Trial-by-trial notes on a nanobody against a fungal phospholipid-binding protein

The target was a phospholipid-binding protein from Neocallimastigaceae, a family of anaerobic fungi that live in the guts of plant-eating animals. The stretch used here may be one domain of a longer protein. The binder was a nanobody, a single antibody domain that reaches its target mainly through three loops, CDR1, CDR2 and CDR3. Residues are numbered sequentially along each chain as shown.

Target sequence: MFTVTSKSFTNKGPLDIKYSNFGEDVNPELTWTNVPEGTKSFCIINDDPDCPIGTWVHWLVKNIPANVNSVPENSVPGEEVTTSWGVKGYKGPRPPSGTHRYFFKVYALKTETMKANNVDDFYKEAEANKIAVAEIYGTFSKPK
Starting nanobody: EVQLVESGGGLVQAGGSLRLSCVASGIGFLSYALAWYRQPPGNERDWVATIFRGKTRYADSVKGRFTVSRDNAKNTLYLQMNSLEPEDTATYYCWDHIKDIWGQGTLVTVSS

The two are predicted to dock like this:
């Protein structure tokens, strides 16, 4: 099964402040395995479905080469796309209240490139061209 | 620096209506991601409504009764509250998600 893991956090476990907007604001490490046959590229979606204003997108990366199966901390494995924050690049958790889940989704795609340049098009293109999706999530609460 | 100032709170009888306003002071502007929250007496702050690039969302408890809107010319966020119930009694806050700033609140009291 196509699977993603992290050296930075345990699935369903807490995200360290390092990966949040209150800390260093850098992406955690991700590694994916058991890549489906026919995969031509990957993309990454990092989103928060628990935000009251709707799913909030923190990171979008497209055009990750098929021979790449990991991303180190604070690294960009492909081309970044403008997020819900209105900027390109990873911007970490900043929940207004409560504990939110922050999903890192790795899509194995049957196409070599993506054309999407905004949030809505990114989701549509990723879903239309996926072979498989692997996901992991961490939790985060505003520090006190 | 930008500060958010809520107004329009007060005492109203059940079934009544109020319109809350939230204005940005100084030279700043409200962002594209804005919300209303409320804090009932003795309770935590609860989400009420959101306006995000023209799209609106509402908590189930207020859907159909409350309407969030904005007027860009006046740099103001509104919350129209109709069919008010005693359970709507709270201090109401506006929040700018992008700038992570809160107003100081306006008290709404709904009497039965």
């Amino acid at each position: 099964m196509f699977t993603v893991t992290s050296k930075s956090f345990t699935n369903k476990g807490p995200l360290d402040i390092k990966y949040s907007n209150f800390g260093e604001d850098v992406n955690p490490e991700l590694t994916w395995t058991n890549v489906p046959e026919g995969t031509k590229s990957f993309c990454i979606i990092n989103d928060d479905p628990d935000c009251p204003i709707g799913t909030w997108v923190h990171w979008l990366v497209k055009n990750i080469p098929a021979n790449v199966n990991s991303v180190p901390e604070n690294s960009v494995p492909g081309e970044e796309v403008t997020t819900s924050w209105g900027v390109k690049g990873y911007k970490g958790p900043r929940p207004p209240s409560g504990t939110h889940r922050y999903f890192f989704k790795v899509y194995a795609l049957k196409t070599e490139t993506m054309k999407a340049n905004n949030v809505d098009d990114f989701y549509k293109e990723a879903e239309a061209n996926k072979i498989a999706v692997a996901e992991i999530y961490g939790t985060f609460s505003k520090p006190k | 620096e930008v500060q958010l100032v809520e107004s329009g709170g007060g005492l109203v009888q059940a079934g009544g209506s109020l319109r809350l306003s939230c204005v940005a002071s100084g030279i700043g502007f409200l962002s594209y991601a804005l919300a209303w929250y409320r804090q009932p007496p003795g309770n935590e702050r609860d989400w009420v409504a959101t306006i995000f690039r023209g799209k609106t969302r509402y908590a189930d408890s207020v859907k159909g009764r409350f309407t969030v809107s904005r007027d860009n010319a006046k740099n103001t966020l509104y919350l129209q509250m109709n069919s008010l119930e005693p359970e709507d009694t709270a201090t109401y806050y506006c929040w700018d998600h992008i700038k992570d700033i809160w107003g100081q609140g306006t008290l709404v009291t709904v009497s039965s």

The site on the target was built mostly from loops, with W56 on a strand. It offered greasy and aromatic surface (P52, I53, W56, W85, P96), exposed backbone around S84 to G86, and a positive charge at R94. In the starting design, binder Y32 in CDR1 hydrogen-bonded to the backbone of S84, W85 and G86, while A33 touched W56. From CDR2, T50 met I53, F52 met W56, and R57 lay against I53 and G54. From CDR3, W95 contacted P96, H97 and I98 covered the W56 and W85 area, and D100 formed a salt bridge with R94. Framework residues W47 and W102 touched P52 and P96.

The structures were computed, and each effect on binding was inferred from how a structure prediction model scored the interface; nothing was measured.

Trial 1. The mutation was R to V at position 57, in CDR2. R57 had rested its long side chain against target I53 and G54. The change was predicted to destabilize the complex, and the starting design remained the best design so far. The model gave no reliable placement for V57, so its contacts could not be read. Valine is shorter and uncharged, and probably covered less of this loop.

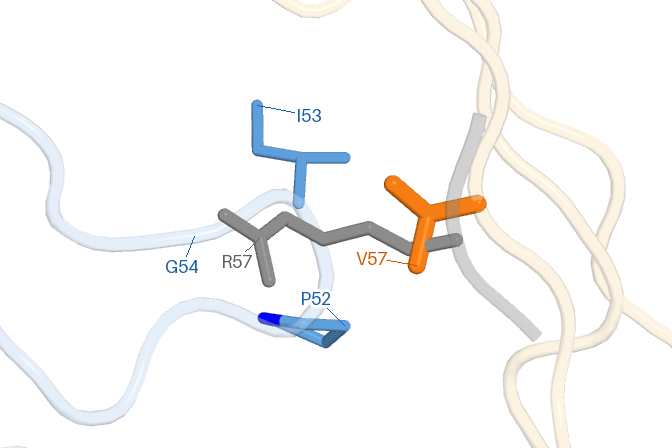
R57V, with the old side chain in gray, the new one in orange and target residues P52, I53 and G54 in blue. Dashes in these pictures mark polar contacts in a single prediction; only those that persist from model to model count as bonds in the text.

Trial 2. Two mutations were made together: Y to F at position 32, in CDR1, and R to Y at position 53, in CDR2. Y32 had hydrogen-bonded to the backbone of target S84, W85 and G86, whereas R53 had no steady contact with the target. The pair ranked lower than the best design so far and was not kept. Neither new residue was placed with confidence. Phenylalanine lacks the hydroxyl that tyrosine used for hydrogen bonding, which may have contributed, but the trial could not separate the two mutations.

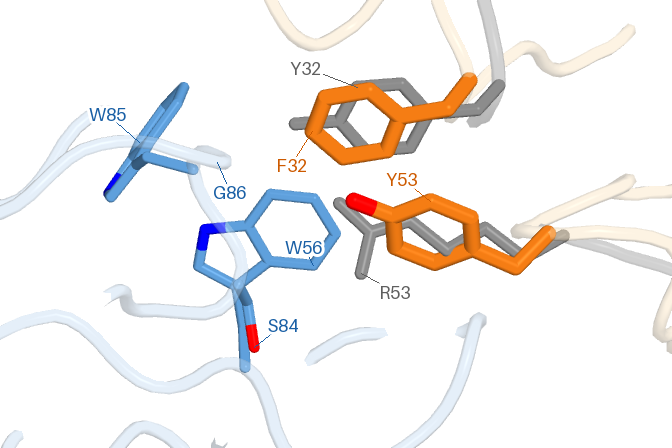
Y32F and R53Y, with target residues W56, S84, W85 and G86.

Trial 3. L to I at position 34, in CDR1, was combined with H to F at position 97, in CDR3. L34 had no steady target contact, while H97 lay against I53, W56 and W85. The pair was predicted to be harmless, about level with the best design so far, and was not carried forward. F97 kept I53 and W56, lost W85, and gained a hydrogen bond from its own backbone to target R94. One aromatic ring replaced another here, which may be why little changed.

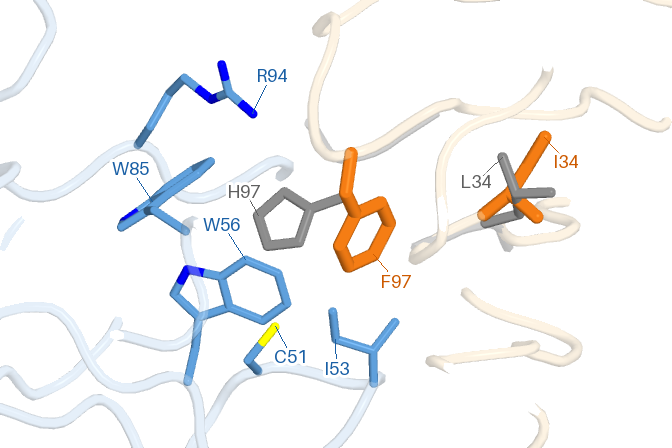
H97F and L34I, with target residues C51, I53, W56, W85 and R94.

Trial 4. The mutation was I to F at position 98, in CDR3. I98 had sat against the two target tryptophans, W56 and W85. The predicted effect was negative, and the best design so far stayed as it was. F98 had no dependable pose. A likely reason is size: the flat, bulky ring may not have fitted where the smaller isoleucine did.

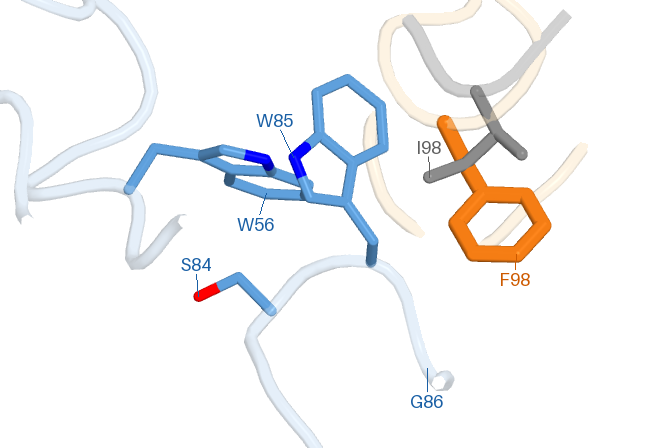
I98F, with target residues W56, S84, W85 and G86.

Trial 5. Two CDR2 mutations were made together, T to W at position 50 and F to R at position 52. T50 had made a small contact with I53, and F52 had lain against W56. The pair was predicted to stabilize the complex and became the best design so far, so W50 and R52 were carried forward. W50 now covered C51, P52 and I53. R52 touched I53 and W56 and hydrogen-bonded to S84 and to the backbone of T55, while H97 lost its contact with I53. The larger greasy surface of W50 and the polar reach of R52 both suit this area, but the trial does not show how much each contributed.

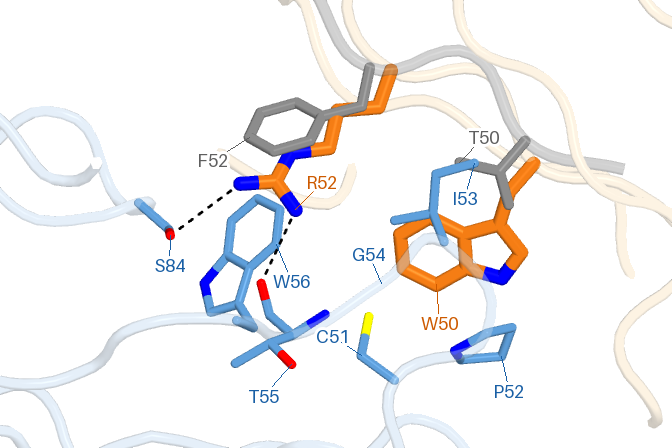
F52R and T50W, with target residues C51, P52, I53, G54, T55, W56 and S84.

Trial 6. The mutation was F to R at position 29, in CDR1, where F29 had no steady contact with the target. The predicted effect was close to nil, and the mutation was not kept. R29 made no steady contact either, which fits a position lying outside the interface.

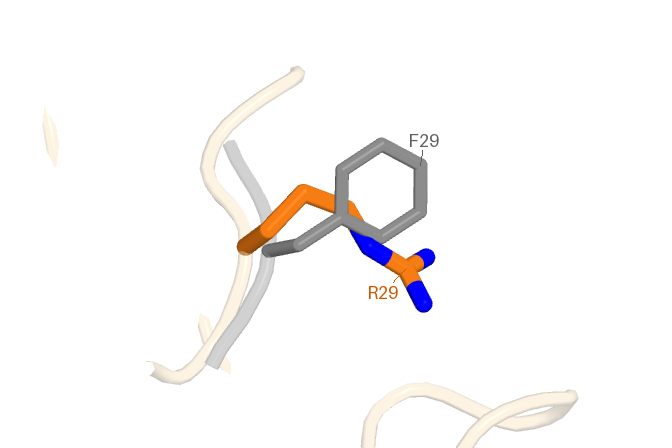
F29R, with no target residue close enough to be drawn.

Trial 7. The mutation was D to E at position 100, in CDR3. D100 had touched R94 and formed a salt bridge with it. The new design ranked far higher than the best design so far and replaced it, carrying E100 along with W50 and R52. E100 formed salt bridges with both K91 and R94 and also touched W85. Elsewhere, K55 gained contact with I53 and a hydrogen bond to its backbone, while R52 lost its bond to S84 and H97 lost its backbone bond to R94. Glutamate is one carbon longer than aspartate, which probably helped it reach a second positive charge.

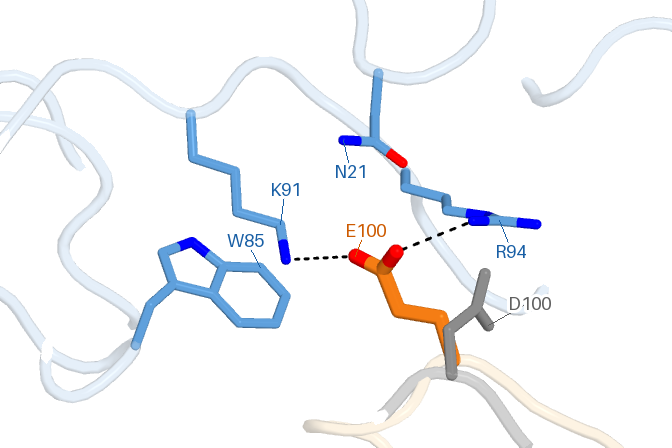
D100E, with target residues N21, W85, K91 and R94.

Trial 8. Two neighbors in CDR3 were changed together, H to I at position 97 and I to Y at position 98. H97 had been in contact with W56, W85 and P96, and I98 with W56 and W85. The pair was predicted to be strongly harmful, and the best design so far was retained. Neither new side chain was placed reliably. Both residues facing the tryptophans had changed in shape and polarity at once, so the loss cannot be assigned to either.

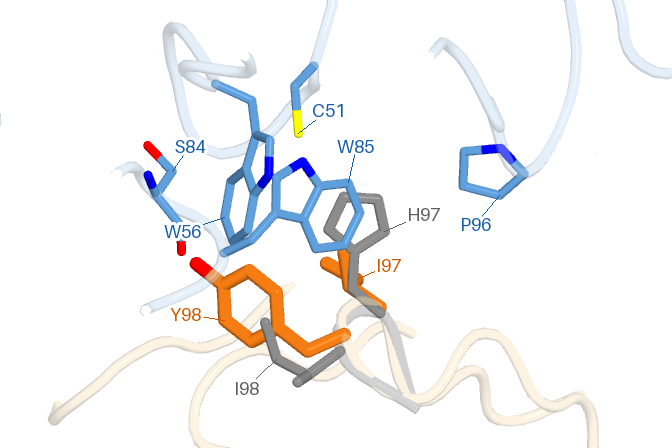
I98Y and H97I, laid onto the earlier design's pose, with target residues C51, W56, S84, W85 and P96.

Trial 9. The mutation was R to N at position 52, in CDR2. By this stage R52 rested against I53 and W56. The change was predicted to destabilize the complex severely, so R52 stayed. No trustworthy pose emerged for N52. Asparagine is much shorter and carries no charge, so it probably could not cover the same surface.

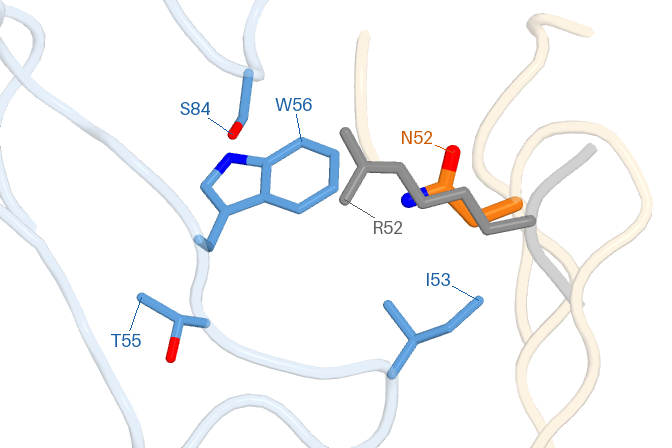
R52N, with target residues I53, T55, W56 and S84.

Trial 10. Y to F at position 32 returned, this time with R to Q at position 52. Y32 was hydrogen-bonding to the backbone of S84, and R52 was touching I53 and W56. The pair ranked far lower than the best design so far and was dropped. F32 had only slight contact with S84 and W85, and Q52 kept W56 but not I53, though R57 gained a hydrogen bond to the backbone of I53. Loss of the tyrosine hydroxyl and of the arginine's length and charge could both have mattered; their shares are unknown.

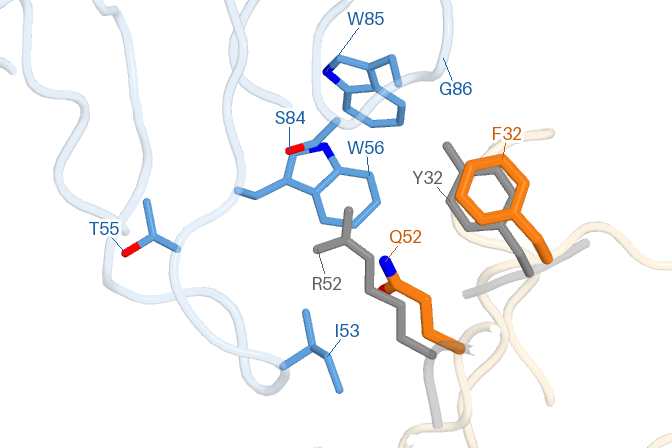
Y32F and R52Q, with target residues I53, T55, W56, S84, W85 and G86.

Trial 11. The mutation was E to G at position 100, in CDR3. E100 had touched W85 and R94 and held salt bridges to K91 and R94. The predicted effect was positive, and G100 entered the best design so far. Glycine has no side chain, so both salt bridges disappeared and only a faint contact with R94 remained. In exchange, the backbones of H97 and I98 each hydrogen-bonded to R94, and R57 reached P52. Removing the bulky acid may have let the loop sit closer, but the contacts do not prove it.

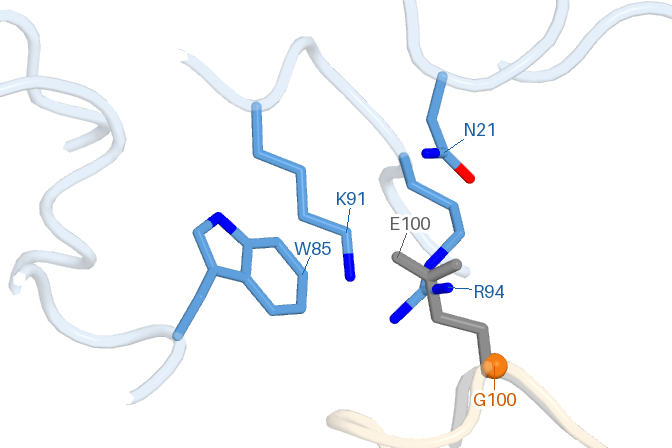
E100G, with target residues N21, W85, K91 and R94.

Trial 12. The mutation was I to P at position 51, in CDR2. I51 had only marginal contact with I53. Even so, the change was predicted to be severely harmful and was rejected. P51 had no dependable pose. Proline stiffens the backbone and cannot donate a backbone hydrogen bond, so it may have disturbed the CDR2 residues around it.

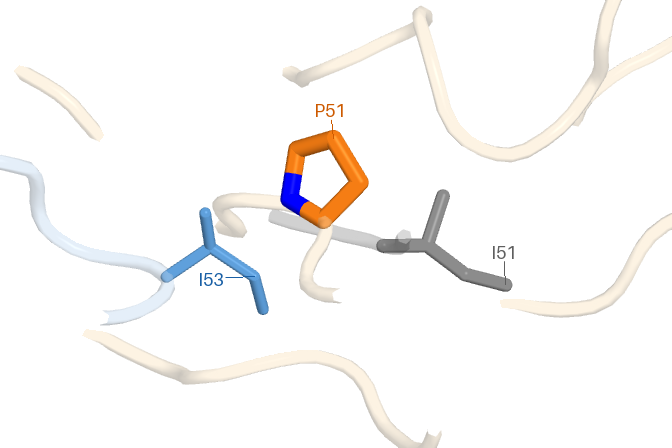
I51P, laid onto the earlier design's pose, with target residue I53.

Trial 13. The mutation was H to Y at position 97, in CDR3. H97 was touching W56, W85 and P96, and its backbone was hydrogen-bonded to R94. Y97 ranked far lower, and H97 stayed. The model did not settle on a position for the tyrosine. It is larger than histidine and may have been crowded in this version of the interface, although the contacts offer no firm explanation.

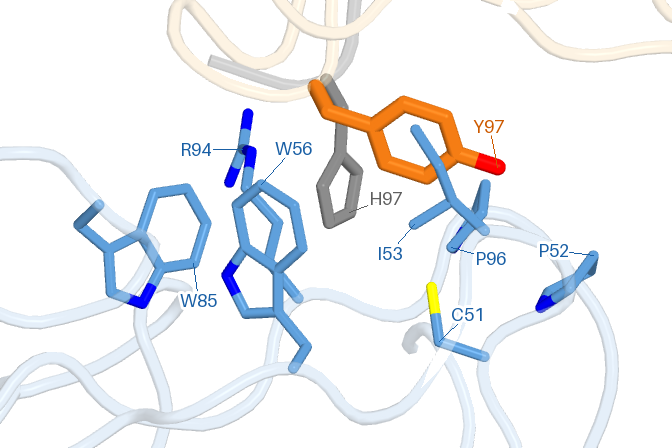
H97Y, with target residues C51, P52, I53, W56, W85, R94 and P96.

Trial 14. The mutation was H to K at position 97, starting from the same histidine contacts. It was predicted to destabilize the complex strongly, and the best design so far did not change. K97 kept W56, W85 and the backbone bond to R94, but contact with P96 was lost by both K97 and W50. A flexible, charged chain is a poorer match than a ring for this greasy surface, and its charge would also sit near the positive R94.

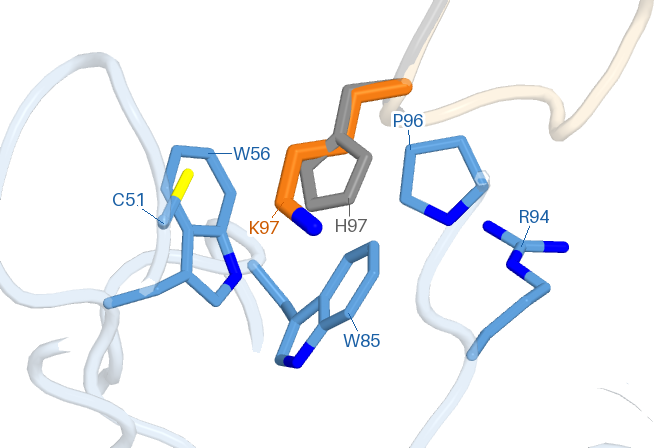
H97K, with target residues C51, W56, W85, R94 and P96.

Trial 15. W to M at position 50, in CDR2, was paired with H to I at position 97, in CDR3. W50 had covered C51, P52, I53 and P96, while H97 had kept the contacts described in trial 13. The pair was predicted to be very harmful and was not adopted. Neither new residue had a reliable pose. Two aromatic side chains were lost together, which probably left the greasy surface less well covered, but the trial cannot divide the blame.

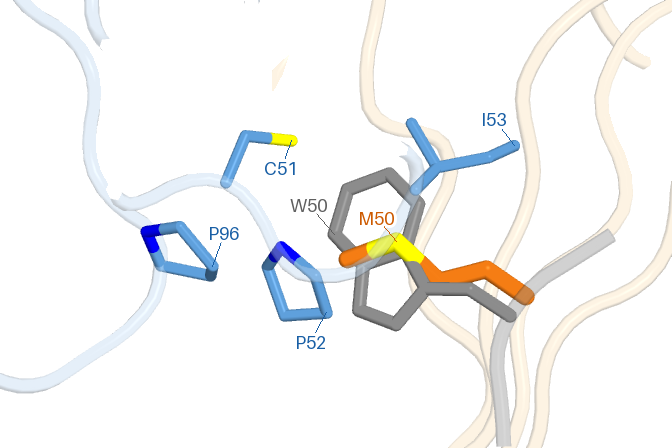
W50M, with target residues C51, P52, I53 and P96.

The best design overall was therefore the one reached in trial 11. It differed from the starting nanobody by T to W at position 50, F to R at position 52 and D to G at position 100, and was predicted to bind far better than the start.

Final nanobody: EVQLVESGGGLVQAGGSLRLSCVASGIGFLSYALAWYRQPPGNERDWVAWIRRGKTRYADSVKGRFTVSRDNAKNTLYLQMNSLEPEDTATYYCWDHIKGIWGQGTLVTVSS

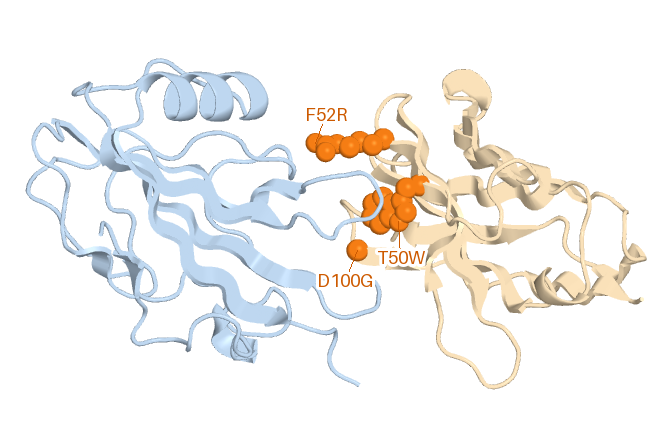
The whole final complex, with the target in pale blue, the binder in pale orange and the side chains that differ from the start as orange spheres.

What this target wants from a binder, as far as the predictions go, is close cover of its greasy surface plus a few well-placed polar contacts. At position 50 they favor a broad aromatic such as tryptophan over C51, P52, I53 and P96, though it was only ever tested alongside other mutations. At position 52 they favor arginine, since shorter asparagine did badly alone and glutamine did badly beside a second mutation. Arginine also served better than valine at position 57.

Against W56 and W85, the predictions favor histidine at 97 and isoleucine at 98. Phenylalanine at 97 looked harmless in the starting design, but tyrosine and lysine were poor choices later. At 98, phenylalanine was unfavorable. Tyrosine at 32 is worth keeping for its hydrogen bonds to the target's backbone, although its replacement was never tested alone.

Position 100 carries the subtlest lesson. Glutamate outranked aspartate, yet glycine outranked glutamate, so a salt bridge to K91 or R94 is not essential, and backbone bonds to R94 may serve instead. The predictions also advise against proline at 51, and suggest little to gain at position 29, which does not reach the target.